Nanobody design against a PAS domain S-box-containing protein from Paenibacillus

Target sequence: MAVRRETIGQVGMNLVWKQEWRPQGENIRASRTNGLPDSRLAAYMDYHPDAIVLLNREGIMLRVNRTFETMFGYTRAEVENKLAYECPVIPPSELPGVAERHARALNGEVVAGVETVRIAKDGRRIDVVVTVRPLVRGDDGVDIWISEFRDVTWQRH

Starting nanobody, numbered sequentially along the chain: QVQLVESGGGLVQAGGSLRLSCAASERPSRILPMGWFRQAPGKEREFVAAIVWSNGRTDYADSVKGRFTISRDNNKNTISLQMNSLKPEDTAVYYCAAILREYSGGNSRIILHWGQGTQVTVSS

In silico complex, binder last:
Amino acid sequence: MAVRRETIGQVGMNLVWKQEWRPQGENIRASRTNGLPDSRLAAYMDYHPDAIVLLNREGIMLRVNRTFETMFGYTRAEVENKLAYECPVIPPSELPGVAERHARALNGEVVAGVETVRIAKDGRRIDVVVTVRPLVRGDDGVDIWISEFRDVTWQRH
Amino acid sequence: QVQLVESGGGLVQAGGSLRLSCAASERPSRILPMGWFRQAPGKEREFVAAIVWSNGRTDYADSVKGRFTISRDNNKNTISLQMNSLKPEDTAVYYCAAILREYSGGNSRIILHWGQGTQVTVSS
């Protein structure tokens, strides 16, 4: 156990032993959409004003919406089924924050209102507000979570 | 338990060079990005440089661009930071950081690991 590292300013970044074991008392599965057809969920995602990414427990981007494509300039085919931590949309300097939010979402937390930066395919810097929330829970914790990105570049000037 | 081991810190005169290294103590099933942060006394920890393991993409803080170079050695799970043209304001404890995928009890987790730090002191 690296308790000394937590004392040396890593407490917020390395809460793994505190966040690892969150028994799930309830199951929420995406397959139970309360009767909404999958085509309607896809339409909701594609007309949503924010960019949306669905991710699995391993950090693989399972689905992105149309707003993601227009905002960042990458097509679904270029990014789906690839690891988010290797996605060129994320500057490497921002990856520790992404990992922290990822770990919190896996423990069932909603992390909202985080200001950060993404890079579009054409190199434009895009200031975003990100919200990360659990979406689907399995027997061993969160199976799928969602990241939502609101472009705030004009507000930051 | 995966640990990050930094080496290469020390005392150097302004204008000199140092090379830092950071190795993961065990082979995790997947190494994601790794990088360097630094913290001077009384200041907040700040980003220095990072590299995405799979494709070699790098990023640098503006204050070190052109002077510092991060590199990787895929065979040894090691990154290095070549620090040239060092200035007194580069004096800090340099921490290695890595995002690692770990598997436990049928679950996978993404964990941000920090090393213990290595002191770099640049004298005028």

All structures and binding outcomes here are computed predictions, not measurements.

1. Q: Is Asp59→Tyr/Arg101→Lys predicted to weaken the starting nanobody's hold on the target?

A: No, the predicted interaction tightens, and this design becomes the parent, the best so far and the base for further swaps. In CDR2, Tyr59 rests against target Pro92 as aspartate does, but gives up the hydrogen bonds to target Ser93. In CDR3, Arg101's salt bridge to target Glu58 dwindles to a glancing lysine contact. The binder shifts: its Arg57 leaves target Pro92, while its Phe37, Phe47 and Trp114 gain contacts with target Ser93, Pro92 and Pro96, respectively. This aromatic packing may outweigh the lost polar bonds, but neither swap can be credited alone.

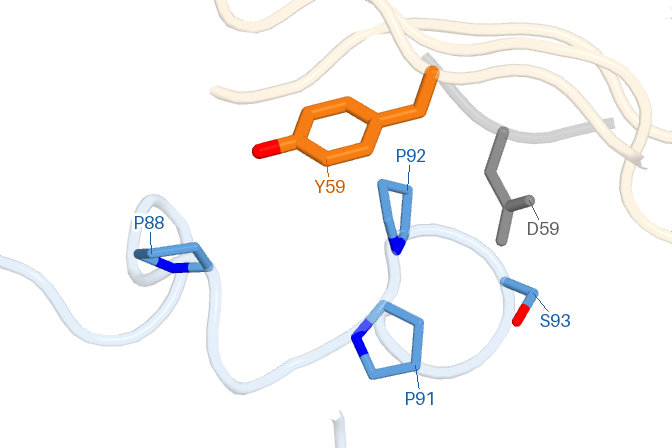
Asp59→Tyr, with the old side chain gray, the new one orange and target Pro88, Pro91, Pro92 and Ser93 blue. In every panel, a dashed line is a polar contact in that particular model; only those that persist from model to model count as bonds in the text.

2. Q: Is the binder with Arg57→Asp/Ile99→Arg expected to bind more tightly or more loosely than the parent?

A: Far more loosely, by prediction, so the parent stays. In the parent, CDR2 Arg57 only grazes target Pro88, while CDR3 Ile99 lies against target Tyr85 and Leu95. The variant cannot be placed reliably on the target. Burying a charge in that hydrophobic patch is a plausible cause, though the charge reversal at binder position 57 may contribute.

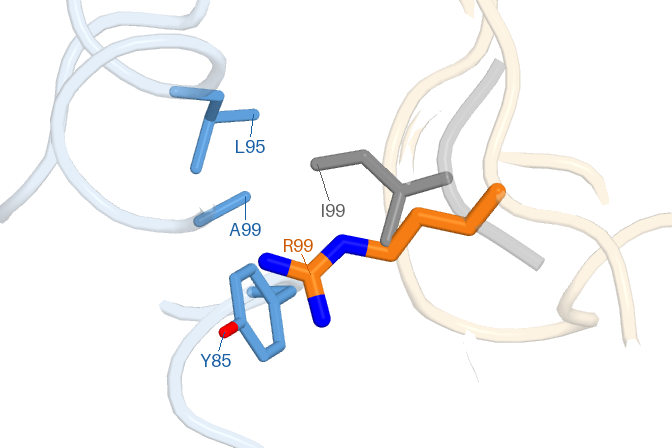
Ile99→Arg laid onto the parent's pose, beside target Tyr85, Leu95 and Ala99.

3. Q: Compare Pro33→Trp/Ile99→Val with the parent: which is predicted to bind more tightly?

A: The parent, by a wide predicted margin. Its CDR1 Pro33 and CDR3 Ile99 both touch target Tyr85 and Leu95, and replacing the two leaves no dependable model of the complex. Tryptophan may be too bulky, or valine too short to cover the patch; the paired swaps cannot separate these explanations.

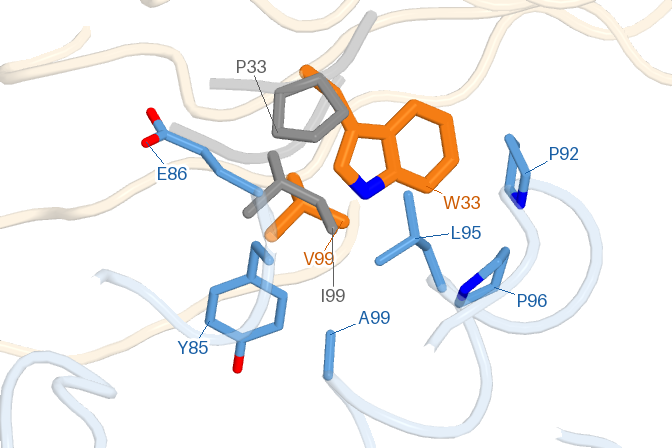
Pro33→Trp/Ile99→Val with target Tyr85, Glu86, Pro92, Leu95, Pro96 and Ala99.

4. Q: True or false: compared with the parent, Ile99→Phe/Asn107→Glu changes predicted binding very little.

A: False; predicted binding deteriorates sharply, and the design is dropped. The parent's Ile99 sits on target Tyr85 and Leu95, while its CDR3 Asn107 just brushes target Arg57 and Asp140. No convincing bound arrangement emerges for the variant. A rigid ring may not fit where isoleucine does, although the added negative charge could also be responsible.

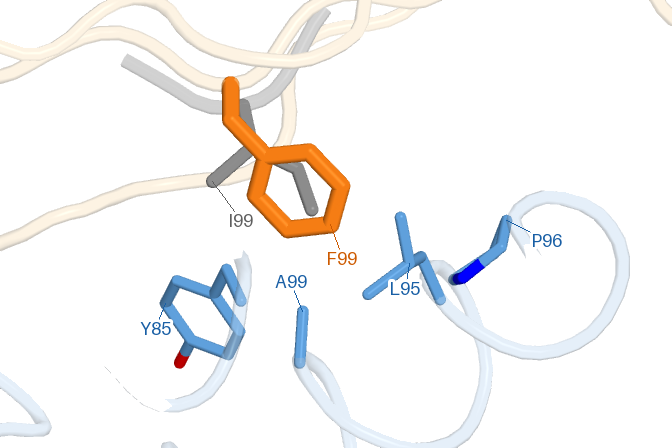
Ile99→Phe with target Tyr85, Leu95, Pro96 and Ala99.

5. Q: Would Ile99→Leu/Ile110→Thr be expected to bind less well than the parent?

A: No, about as well in the model, and the parent stays. Leu99 preserves the contacts with target Tyr85 and Leu95, and CDR3 Thr110 still meets Tyr85. Target Glu86 gains a contact with binder Leu32 but loses one with Val52 and its hydrogen bond to Ser54, and binder Pro33 leaves target Tyr85. Leucine probably serves because it matches isoleucine in size and hydrophobicity.

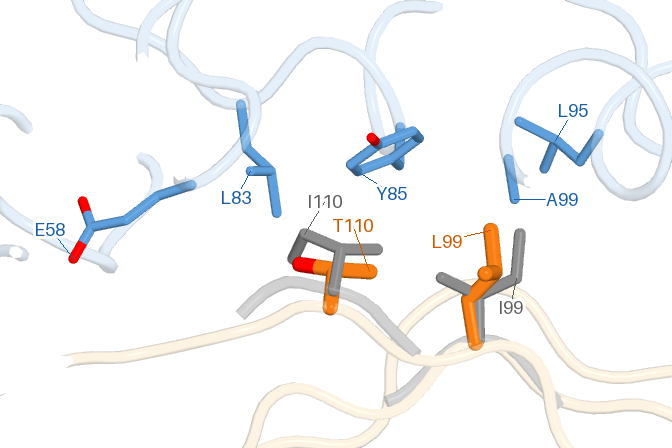
Ile99→Leu/Ile110→Thr, with the parent laid onto the new pose, near target Glu58, Leu83, Tyr85, Leu95 and Ala99.

6. Q: Would you keep Pro33→Tyr or drop it?

A: Keep it; predicted binding improves, making this the new parent. Where Pro33 touches target Tyr85 and Leu95, Tyr33 spans Pro92, Leu95 and Pro96 and hydrogen-bonds to the Pro92 backbone. The binder resettles, bringing its Ser54 against target Glu86, while its Ala50 and Val52 part from target Pro92 and Glu86, respectively. Aromatic rings pack well against prolines, so fuller coverage of this helix likely explains the gain.

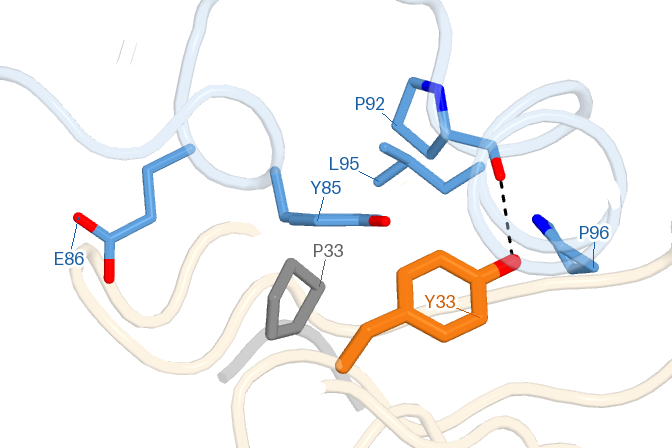
Pro33→Tyr with target Tyr85, Glu86, Pro92, Leu95 and Pro96.

7. Q: Does Asn107→Ile weaken the modelled interaction relative to the parent?

A: No, predicted binding is essentially unaffected, and the swap is not kept. Binder Asn107 has no stable partner in this parent, and isoleucine only skims target Arg57. Binder Ile110 also picks up target Glu58. A hydrophobic side chain at 107 seems to find little surface to bury.

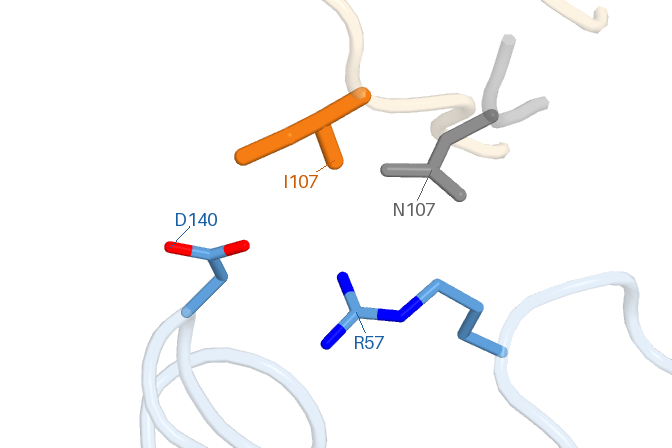
Asn107→Ile with target Arg57 and Asp140.

8. Q: Is Tyr59→Asp predicted to bind more tightly or more loosely than the parent?

A: More tightly, by prediction, so this return to the starting residue becomes the parent. Either side chain lies against target Pro92. The pose shifts, with binder Val52 reaching Pro92 and binder Phe37 leaving target Ser93. The contacts do not clearly explain the gain; perhaps a smaller residue fits better now that Tyr33 also occupies Pro92.

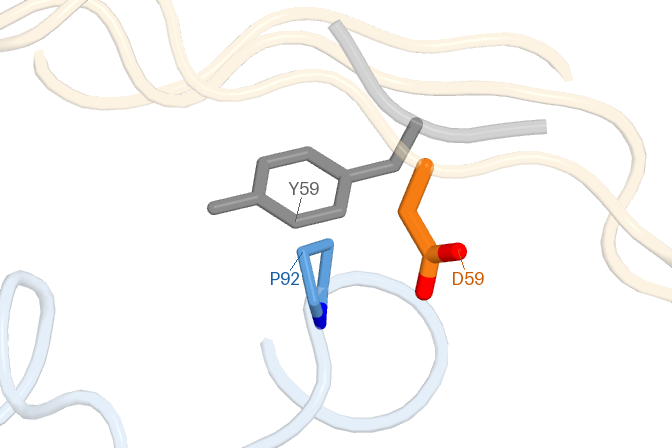
Tyr59→Asp beside target Pro92.

9. Q: Compare Asn107→Arg with the parent: which is expected to bind more tightly?

A: Neither; the predictions look equivalent, and the parent stays. Unlike the unengaged asparagine, binder Arg107 lies against target Arg57, but this brings two positive charges together. Packing and repulsion may roughly cancel.

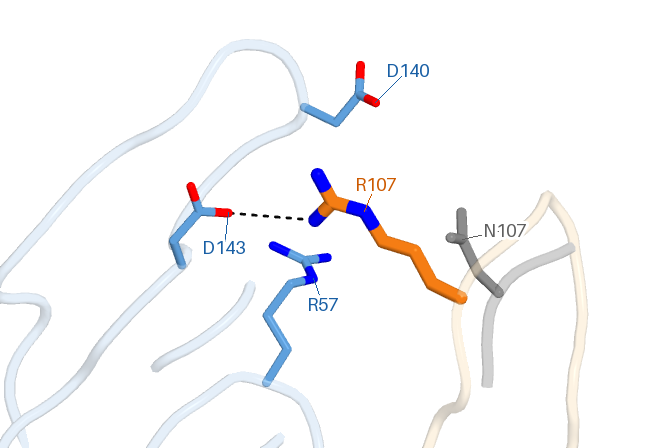
Asn107→Arg with target Arg57, Asp140 and Asp143.

10. Q: True or false: Tyr33→Phe changes the parent's predicted binding very little.

A: True, and the parent keeps its tyrosine. Phe33 loses the hydrogen bond to the target Pro92 backbone but still covers Pro92, Leu95 and Pro96. This suggests that the ring, more than the hydroxyl, supplies the benefit at position 33.

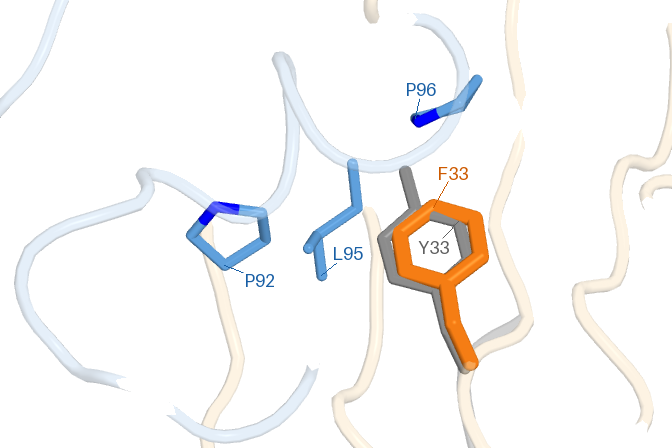
Tyr33→Phe with target Pro92, Leu95 and Pro96.

11. Q: Would Arg109→Phe/Ile110→Ala be predicted to bind less well than the parent?

A: No, about as well in the model, so neither swap is kept. In CDR3, Phe109 exchanges a like-charge encounter with target Arg57 for packing against Arg57 and Leu106. Ala110 retains isoleucine's contact with target Tyr85, and binder Ser108 gains one with target Glu58. Both swaps may be neutral, or a gain at 109 may offset the smaller side chain at 110.

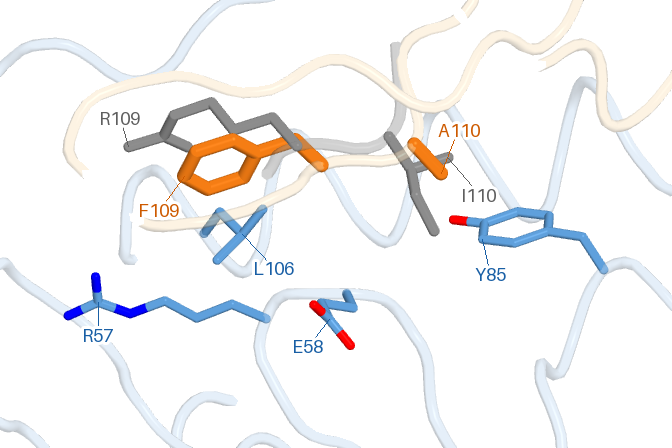
Arg109→Phe/Ile110→Ala, with the parent laid onto the new pose, near target Arg57, Glu58, Tyr85 and Leu106.

12. Q: Would you keep Asn107→Arg/Ile110→Pro or drop it?

A: Keep it; computed binding improves, and both swaps enter the parent. Previously unengaged, position 107 again meets the like-charged target Arg57. Where Ile110 touches only target Tyr85, Pro110 also reaches Glu58 and His102. Since Asn107→Arg alone makes little difference in design 9, proline probably drives the gain, possibly with help from arginine. Its ring may both fit this surface and stiffen CDR3.

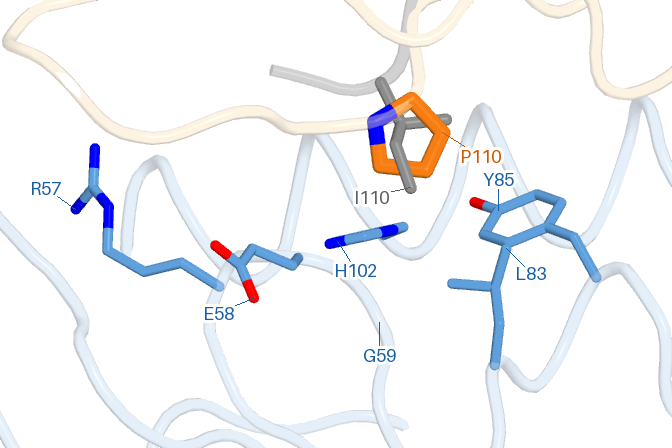
Ile110→Pro with target Arg57, Glu58, Gly59, Leu83, Tyr85 and His102.

13. Q: Does Leu112→Asp weaken the parent's modelled interaction with the target?

A: Yes, predicted binding weakens, and the swap is dropped. CDR3 Leu112 leans on target Pro96 and Glu100, whereas aspartate touches only Ala99. New contacts from binder Arg109 to target Ala103 and binder Trp114 to target Pro96 do not make up the difference. The likely costs are lost hydrophobic cover and a negative charge near Glu100.

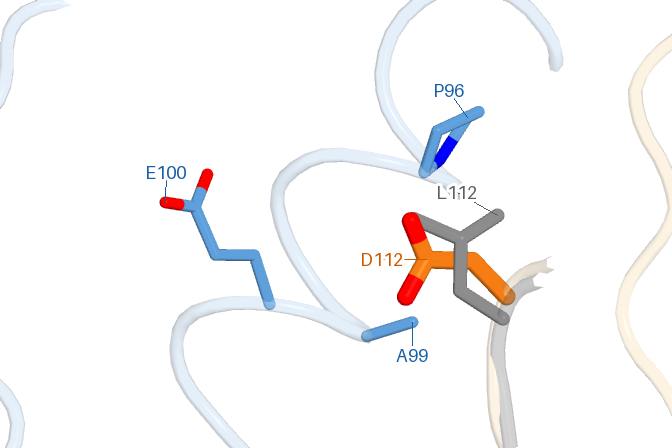
Leu112→Asp with target Pro96, Ala99 and Glu100.

14. Q: Is the binder with Arg57→Ile/Ile111→Lys expected to bind more tightly or more loosely than the parent?

A: Neither; it is predicted to bind about as well, and the parent stays. Isoleucine loses binder Arg57's hydrogen bond to the target Ile90 backbone and makes no lasting contact instead. CDR3 position 111 does not engage the target with either residue. That hydrogen bond therefore appears dispensable.

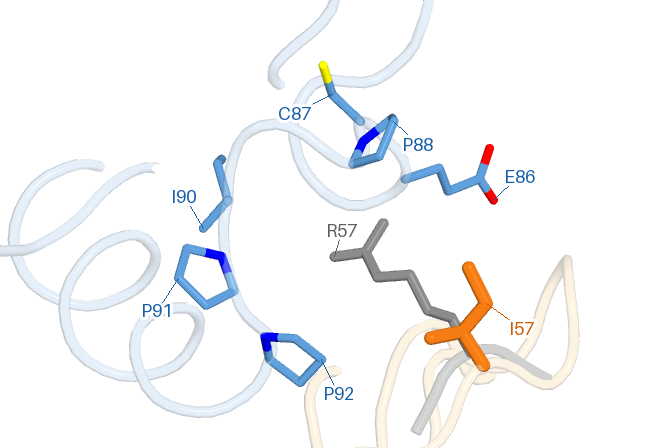
Binder Arg57→Ile with target Glu86, Cys87, Pro88, Ile90, Pro91 and Pro92.

15. Q: Compare Arg109→Gln with the parent: which is predicted to bind more tightly?

A: Neither; they look equivalent in the model, and the swap is not kept. Gln109 replaces the like-charge approach to target Arg57 with a hydrogen bond and also touches target Leu106. These contacts look more favorable, so they do not explain the unchanged outcome.

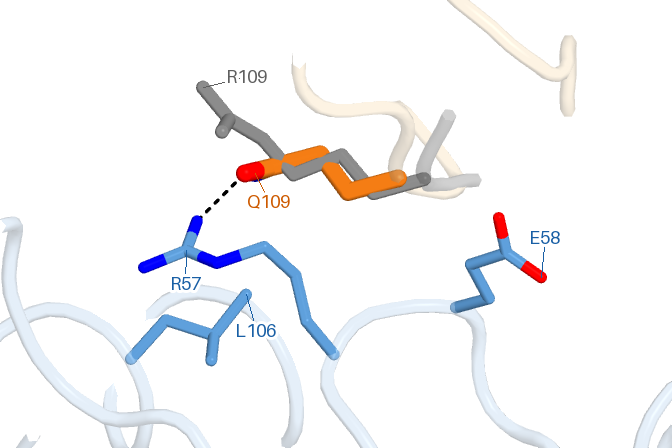
Arg109→Gln with target Arg57, Glu58 and Leu106.

The best overall is design 12, which carries Pro33→Tyr/Arg101→Lys/Asn107→Arg/Ile110→Pro. It is predicted to bind far better than the starting nanobody, with a confidently modelled interface.

Final sequence: QVQLVESGGGLVQAGGSLRLSCAASERPSRILYMGWFRQAPGKEREFVAAIVWSNGRTDYADSVKGRFTISRDNNKNTISLQMNSLKPEDTAVYYCAAILKEYSGGRSRPILHWGQGTQVTVSS

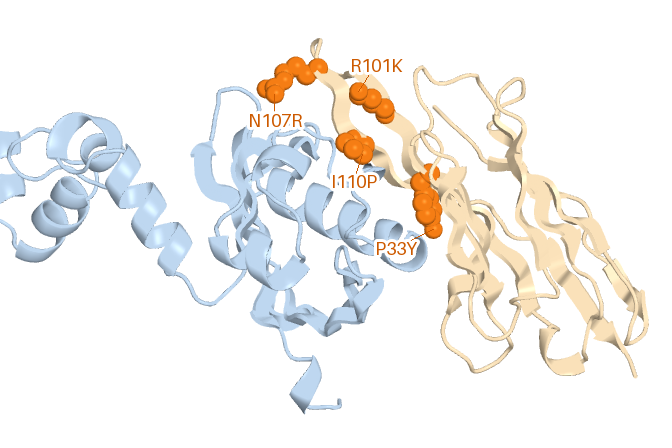
The final complex, with the target pale blue, the binder pale orange and the side chains that differ from the start as orange spheres.

The predictions favor close, largely nonpolar packing over target Tyr85 and the helical stretch from Pro92 to Glu100. At binder position 33 they favor tyrosine or phenylalanine across target Pro92, Leu95 and Pro96, and with Tyr33 present they prefer aspartate to tyrosine at 59. In CDR3 they favor isoleucine or leucine at 99 against target Tyr85 and Leu95, proline at 110 against target Glu58, Tyr85 and His102, and leucine at 112 against target Pro96 and Glu100. Binder Leu32, Phe37, Phe47 and Ser54 also line the interface but are untested, and the contribution of Lys101 is unresolved.

Binder positions 57, 107, 109 and 111 tolerate some substitutions with little predicted effect. The predictions argue against aspartate at 112. They also caution against arginine, phenylalanine or valine at 99, aspartate at 57, glutamate at 107 and tryptophan at 33, although each of these appears only in a paired swap.